# Side-chain preferences of a minibinder against an actinomycete protein

The target is a bacterial protein described as often found in actinomycetes clustered with signal peptidase and/or RNaseHII. The sequence used here may represent a single domain of it.

Target sequence: MSAEELEKFESEVELALYQEYRAVLPMFKYVVETDRRFYLANEVSILPVVSGSAMHIEVKLKDAWVWDMYRPVRFVESVSVISFKDVNVEELPKKEAIH

Starting sequence of the 73-residue minibinder: RRRDVYIAGPPISPRFQRALRRHLRALGLDPDDYDFDLVPADGDEIYFLDLDPDSPLAAAIRAAFEEEYRARQ

Predicted starting complex, target first:
């Protein structure tokens, strides 16, 4: 497979992923964003953790959807995220609540 | 027989994989009891699914990731 063929395949997968994201977004209360990934969830808890001289953030998500092009099934009951960078959480408007 | 474990993040490196096995053993777990599905990504984060965050398995993953992160700095 050439590099050009690989890039086209990945672009098609990303478009399909974006379309799935748009379809599932109304099912969730929160968006959680990290460096290059984001997650949708109905429950979120965030805990900063200090270990020696380092600090990271642990996020626990429940009833979630993960932006991950490598997974065929992106709905998950729970997710643990460990990040050494900042984590942003946004509450979605109620008008997008579960139908 | 083996428990499936999905980890996404920078875990592809042989260094991360060796650290994960070492930390598992240090906590009394047999690395060969797990079927790790390690997904490549660039970044300063990992995620794993459907796992008790307070379990020894989660602790080993955290420790291996911290070690990998420090090695990359």
């Amino acid at each position: 497979m050439s590099a050009e063929e690989l890039e086209k395949f990945e672009s098609e997968v990303e478009l399909a992923l974006y379309q799935e994201y748009r379809a599932v977004l109304p099912m969730f209360k929160y968006v959680v964003e990290t460096d290059r990934r984001f997650y949708l969830a109905n429950e979120v808890s965030i805990l900063p953790v200090v270990s020696g001289s380092a600090m990271h953030i642990e996020v626990k998500l429940k009833d979630a959807w993960v932006w991950d092009m490598y997974r065929p099934v992106r709905f998950v009951e729970s997710v643990s995220v460990i990040s050494f960078k900042d984590v942003n959480v946004e509450e979605l408007p109620k008008k997008e609540a579960i139908h | 027989r083996r428990r499936d474990v999905y980890i996404a993040g920078p875990p592809i490196s042989p260094r991360f994989q060796r650290a994960l096995r070492r930390h598992l053993r240090a906590l009394g777990l047999d690395p060969d009891d797990y079927d790790f599905d390690l997904v490549p990504a660039d970044g300063d984060e990992i995620y794993f699914l459907d796992l008790d965050p307070d379990s020894p398995l989660a602790a080993a993953i955290r420790a291996a990731f911290e070690e990998e992160y420090r090695a990359r700095q």

The site centres on a target strand running from Ser78 to Ser83, together with neighbouring strands and loops. The binder's third strand pairs with it through backbone hydrogen bonds. Side chains on one face of this pairing meet target Arg37, Tyr39 and Val81, while on the other the binder's second helix lies over target His56, Glu58, Ile82 and Phe84.

Each round makes one mutation in the best design so far and is judged against that design. All structures and binding outcomes come from computation, not from experiment.

## The loops flanking the paired strand

The first round changes proline 53 to serine, in a binder loop where the proline rests against target Lys60. Predicted binding is about the same, and the proline stays. The serine keeps the contact and adds a hydrogen bond to Lys60, while binder Glu66 gains one to target Ser51. Such bonds may bring little net benefit where water can satisfy the same groups.

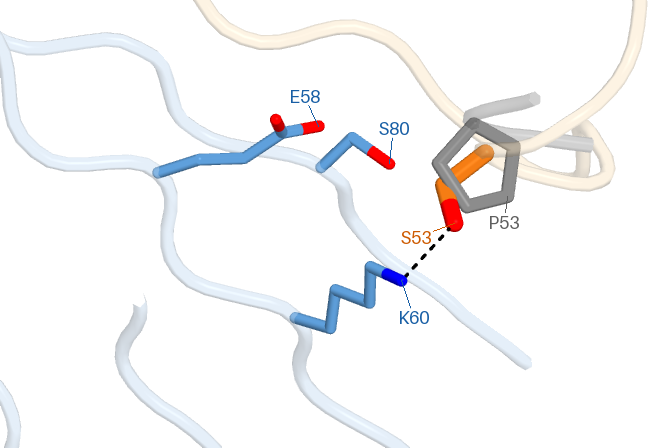
Proline 53 to serine, with the old side chain in gray, the new one in orange, and target Glu58, Lys60 and Ser80 in blue. In every panel, a dashed line is a polar contact in that particular model; the text follows the consensus of the predictions, so the two can differ.

At the other end of the strand, round 2 changes aspartate 44 to alanine. This loop aspartate lies against target Lys85, forms a salt bridge with it, and shares a backbone hydrogen bond with target Phe84. The variant is a far poorer predicted binder and is set aside. It cannot be placed reliably on the target, so its contacts are unknown. Removing the charge pair or altering the loop's shape could contribute.

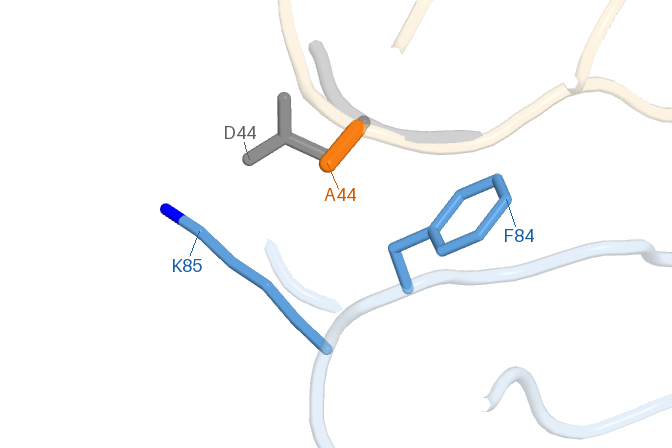
Aspartate 44 to alanine, beside target Phe84 and Lys85.

## The second helix and the interface margins

Round 3 changes glutamate 66 to isoleucine in the second helix, where the glutamate hydrogen-bonds to target His56. Predicted binding is stronger, and the mutation is carried forward. The isoleucine sits against target His56 and Phe84, and binder Asp44 gains a salt bridge with target Arg36. A nonpolar side chain probably suits these two rings better than a carboxylate, which is costly to withdraw from water.

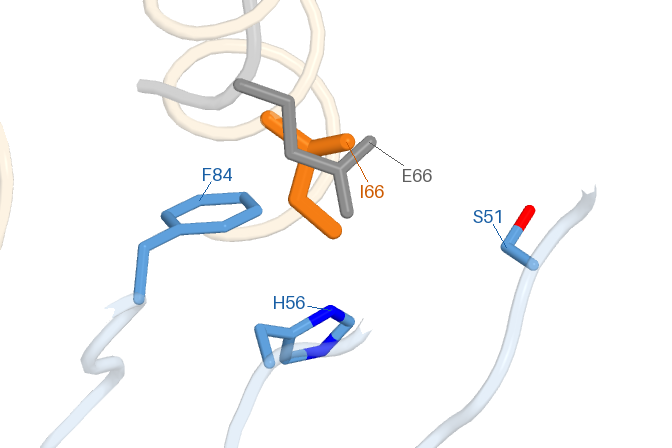
Glutamate 66 to isoleucine, with target Ser51, His56 and Phe84.

One helical turn earlier, round 4 changes arginine 62 to tryptophan. In the best design so far, this arginine leans on target Ile82. Predicted binding becomes much weaker, so the arginine is kept. The tryptophan reaches target Glu58 and Ile82, but binder Ile46, Tyr47 and Ile66 lose their packing against target Ile82, Asp68 and Phe84, respectively. The pattern suggests that the broad, rigid ring disturbs the surrounding fit.

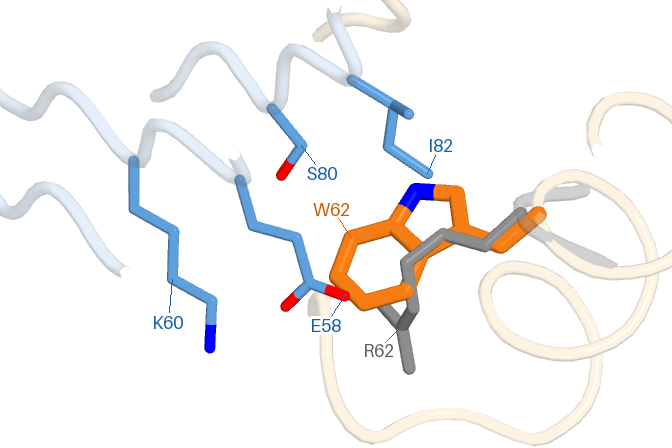
Arginine 62 to tryptophan, among target Glu58, Lys60, Ser80 and Ile82.

Round 5 changes leucine 51 to valine, at a loop position that only grazes target Ser78. The result is a better predicted binder, which becomes the best design so far. The valine makes just marginal contact with target Ser78 and Ser80, so the contacts do not explain the gain. Its branching close to the backbone might favor an extended shape just beyond the paired strand.

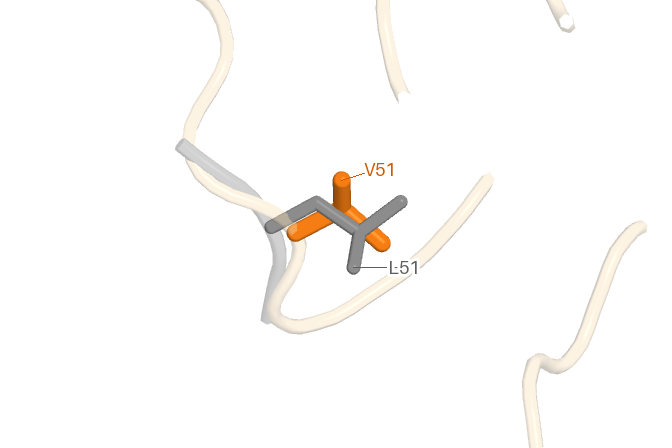
Leucine 51 to valine, with no target residue near enough to be drawn.

In the binder's first strand, round 6 changes alanine 8 to valine. The alanine scarcely reaches target Arg37. Predicted binding is essentially unchanged, and the mutation is not retained. The valine is similarly peripheral to Arg37, so its extra bulk seems to find little to cover. Elsewhere, binder Arg62 forms a salt bridge with target Glu58.

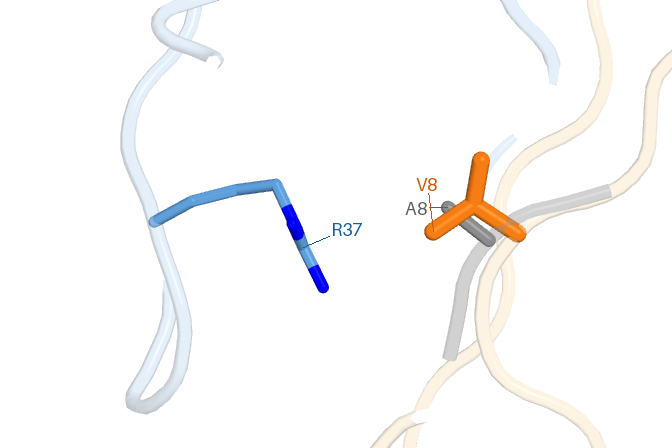
Alanine 8 to valine, near target Arg37.

Round 7 changes arginine 70 to glycine near the end of the second helix, where the arginine hydrogen-bonds to target Ser51. There is little difference in predicted binding, and the arginine remains. The glycine only brushes target Phe84, against which binder Gln73 now packs in place of Tyr69. Binder Asp42 and Glu45 also lose contacts with target Arg36. The bond to Ser51 appears dispensable, perhaps because this end of the helix can rearrange.

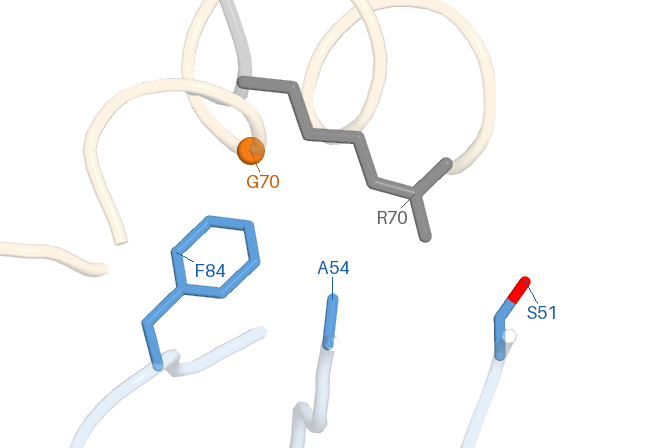
Arginine 70 to glycine, with target Ser51, Ala54 and Phe84.

## The two faces of the strand pairing

Round 8 changes tyrosine 47 to glutamate in the middle of the third strand. The tyrosine contacts target Arg37, Tyr39, Val66, Val79 and Val81 and hydrogen-bonds to target Asp68. Predicted binding strengthens, and the glutamate is carried forward alongside Ile66 and Val51.

The glutamate forms salt bridges with target Arg36 and Arg37 and a hydrogen bond to Tyr39, while still lying against Arg37, Tyr39 and Val81. Among other shifts, binder Ala41 meets target Arg36, binder Glu45 bonds to the backbone of target Asp35, and binder Tyr6 lets go of target Asp68 and Arg71. Matching the charge of the adjacent arginines plausibly outweighs the lost aromatic packing.

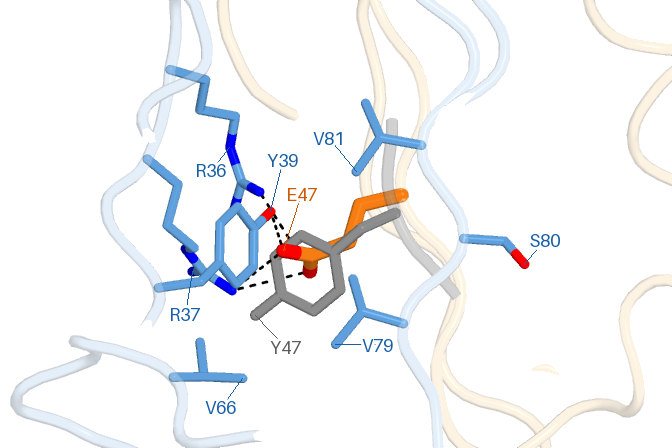
Tyrosine 47 to glutamate, with target Arg36, Arg37, Tyr39, Val66, Val79, Ser80 and Val81.

On the opposite face, round 9 changes phenylalanine 65 to tyrosine, where the helix covers target Ile82 and Phe84 with this ring. The two designs are comparable predicted binders, so the phenylalanine stays. The tyrosine covers the same residues, suggesting that either ring serves. Binder Asp44 loses its contacts with target Phe84 and Lys85, possibly offset by new packing of binder Glu45 on target Thr34 and of binder Pro53 on target Lys62 and Ser78.

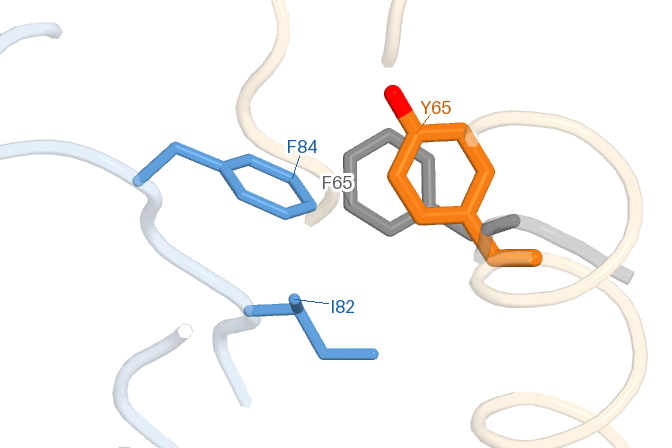
Phenylalanine 65 to tyrosine, next to target Ile82 and Phe84.

Round 10 changes isoleucine 46 to aspartate. This third-strand residue engages target Ile82 through both side-chain packing and a backbone hydrogen bond. Predicted binding is far weaker, and the mutation is dropped. Both interactions persist with aspartate, so the contacts alone do not account for the loss. A likely cost is the burial of an unpaired charge against a nonpolar side chain, compounded by aspartate's low preference for strands.

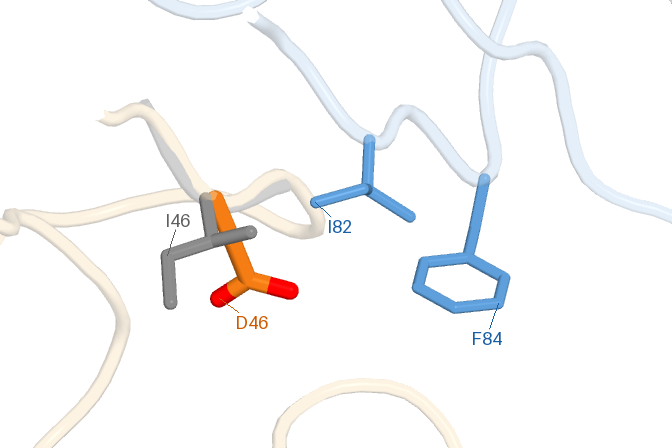
Isoleucine 46 to aspartate, with target Ile82 and Phe84.

Further along the strand, round 11 changes leucine 49 to aspartate, replacing a side chain that touches target Val79. Predicted binding holds roughly level, and the leucine is kept. The aspartate forms a salt bridge with target Arg71 and contacts target Val76, while binder Tyr6 bonds to target Arg37 and Arg71. However, binder Glu47 loses its salt bridge with target Arg36 and its packing on Arg37, and binder Val51 loses a backbone bond to target Ser78. These gains and losses may cancel.

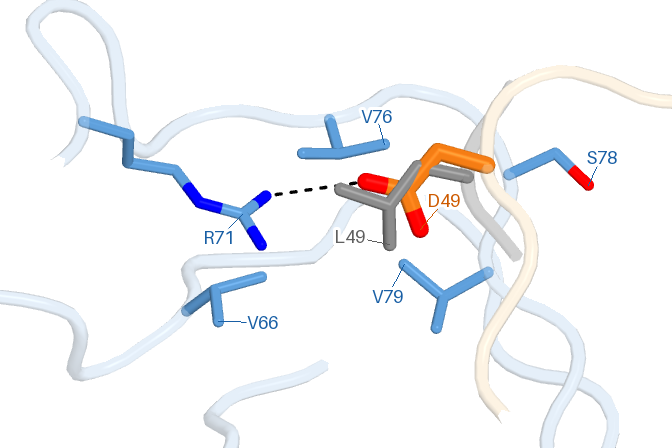
Leucine 49 to aspartate, among target Val66, Arg71, Val76, Ser78 and Val79.

Round 12 changes aspartate 50 to lysine in the loop leaving the strand. The aspartate hydrogen-bonds to the backbone of target Glu77 and Ser78 and pairs its own backbone with Ser78, although it sits near the like charge of Glu77. This yields a much poorer predicted binder, and the aspartate stays. The lysine makes only glancing contact with Ser78, and binder Val51 also loses its bond to that residue, while binder Glu47 and Leu49 shift their contacts. The short carboxylate's hold on the target backbone apparently matters more than relieving the charge repulsion.

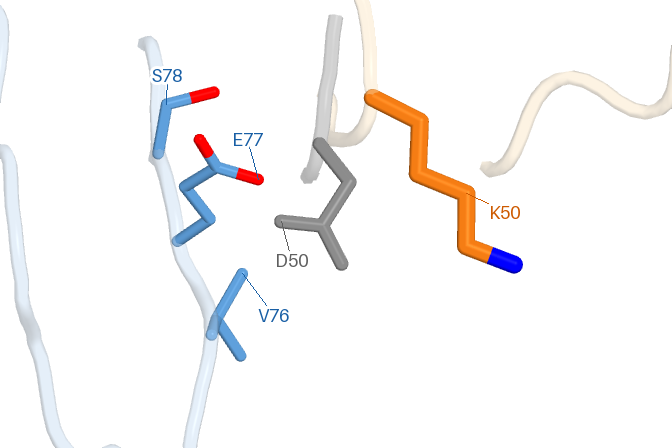
Aspartate 50 to lysine, beside target Val76, Glu77 and Ser78.

## Around target Ile82 and the loop before the strand

Round 13 changes arginine 62 to methionine. At this stage the helix arginine lies against target Glu58 and Ile82 and forms a salt bridge with Glu58. Predicted binding hardly moves, and the arginine is retained. The methionine preserves the packing without the salt bridge. Taken with the tryptophan variant, this suggests that a slender, flexible shape matters more here than charge.

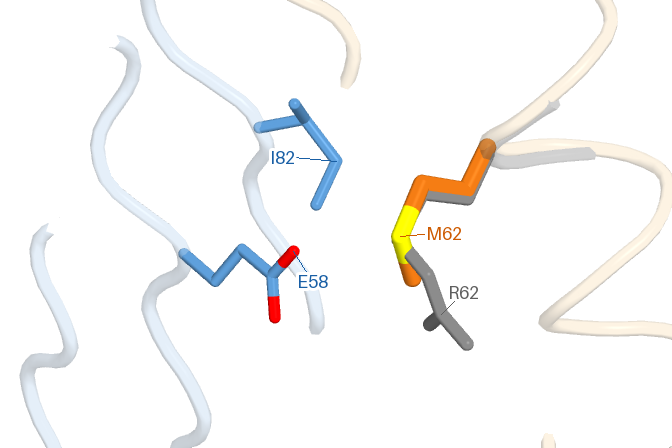
Arginine 62 to methionine, with target Glu58 and Ile82.

In round 14 the mutation is phenylalanine 48 to alanine, at a strand position that covers target Ser80 and shares a backbone hydrogen bond with it. Weaker predicted binding follows, so the phenylalanine remains. The alanine keeps the backbone bond but not the packing. Binder Arg62 also loses its salt bridge with target Glu58, although binder Leu49 gains contact with target Arg71. The ring probably supplies surface coverage that a methyl group cannot.

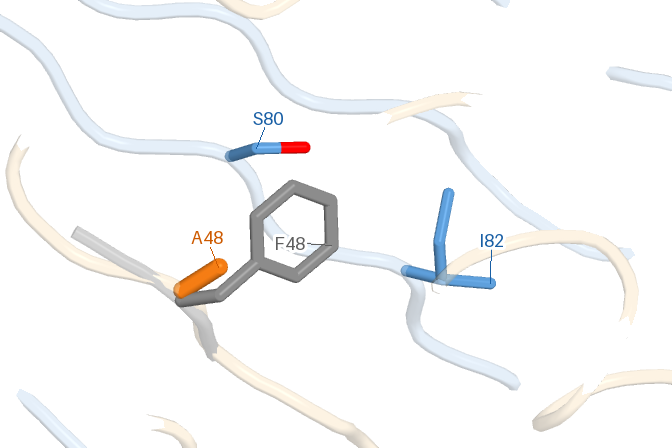
Phenylalanine 48 to alanine, near target Ser80 and Ile82.

Round 15 changes isoleucine 46 to leucine, at the strand position that packs against and pairs with target Ile82. The variant is a similar predicted binder and is not adopted. The leucine maintains the backbone bond but loses the side-chain contact. Since aspartate keeps that contact and fares far worse, nonpolar character seems more important than exact packing.

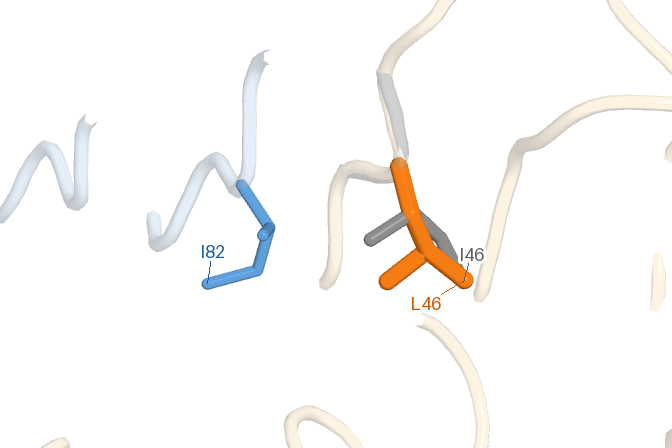
Isoleucine 46 to leucine, beside target Ile82.

Round 16 changes glycine 43 to lysine in the loop before the strand, where the glycine lightly touches target Asp35. No appreciable change in predicted binding results, and the glycine stays. The lysine finds no lasting partner on the target and presumably faces solvent. Binder Asp42 comes near the like charge of Asp35, and binder Glu45 loses its bond to that residue's backbone, without evident cost.

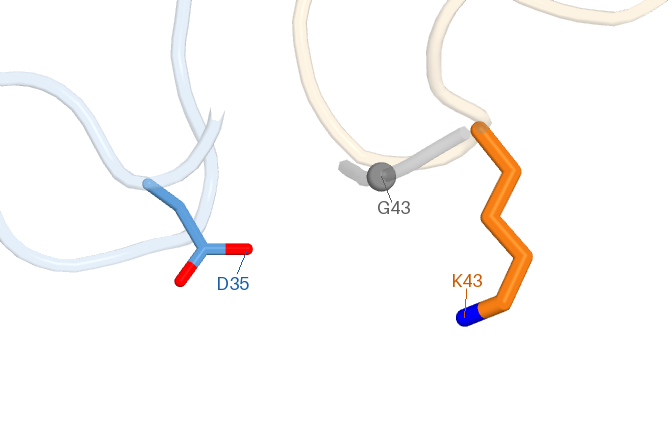
Glycine 43 to lysine, near target Asp35.

## The interface as a whole

The best design overall combines glutamate 66 to isoleucine, leucine 51 to valine and tyrosine 47 to glutamate. Its predicted binding is far stronger than that of the starting design, and its interface is modelled with confidence.

Final sequence: RRRDVYIAGPPISPRFQRALRRHLRALGLDPDDYDFDLVPADGDEIEFLDVDPDSPLAAAIRAAFIEEYRARQ

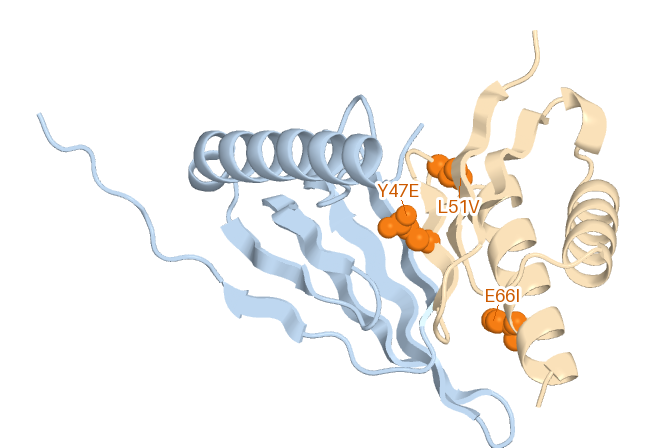
The whole final complex, with the target in pale blue, the binder in pale orange, and side chains that differ from the start as orange spheres.

The predictions favor a binder whose residues 44 to 50 pair with the target backbone from Phe84 to Ser78, with an aspartate at each end. Binder Asp44 meets target Lys85, and binder Asp50 holds the backbone of target Glu77 and Ser78. Between them, the preferred side chains are an aliphatic residue at 46, a glutamate at 47 facing target Arg36 and Arg37, and a large residue such as phenylalanine at 48. Just beyond, valine is favored over leucine at 51. On the helix, the models favor a flexible chain at 62 and isoleucine over glutamate at 66, and they accept either aromatic residue tried at 65.

Binder positions 8, 43, 49, 53 and 70 tolerate the substitutions tried. For predicted binding, the changes to avoid are alanine at 44 or 48, a negative charge at 46, lysine at 50, and a bulky ring at 62.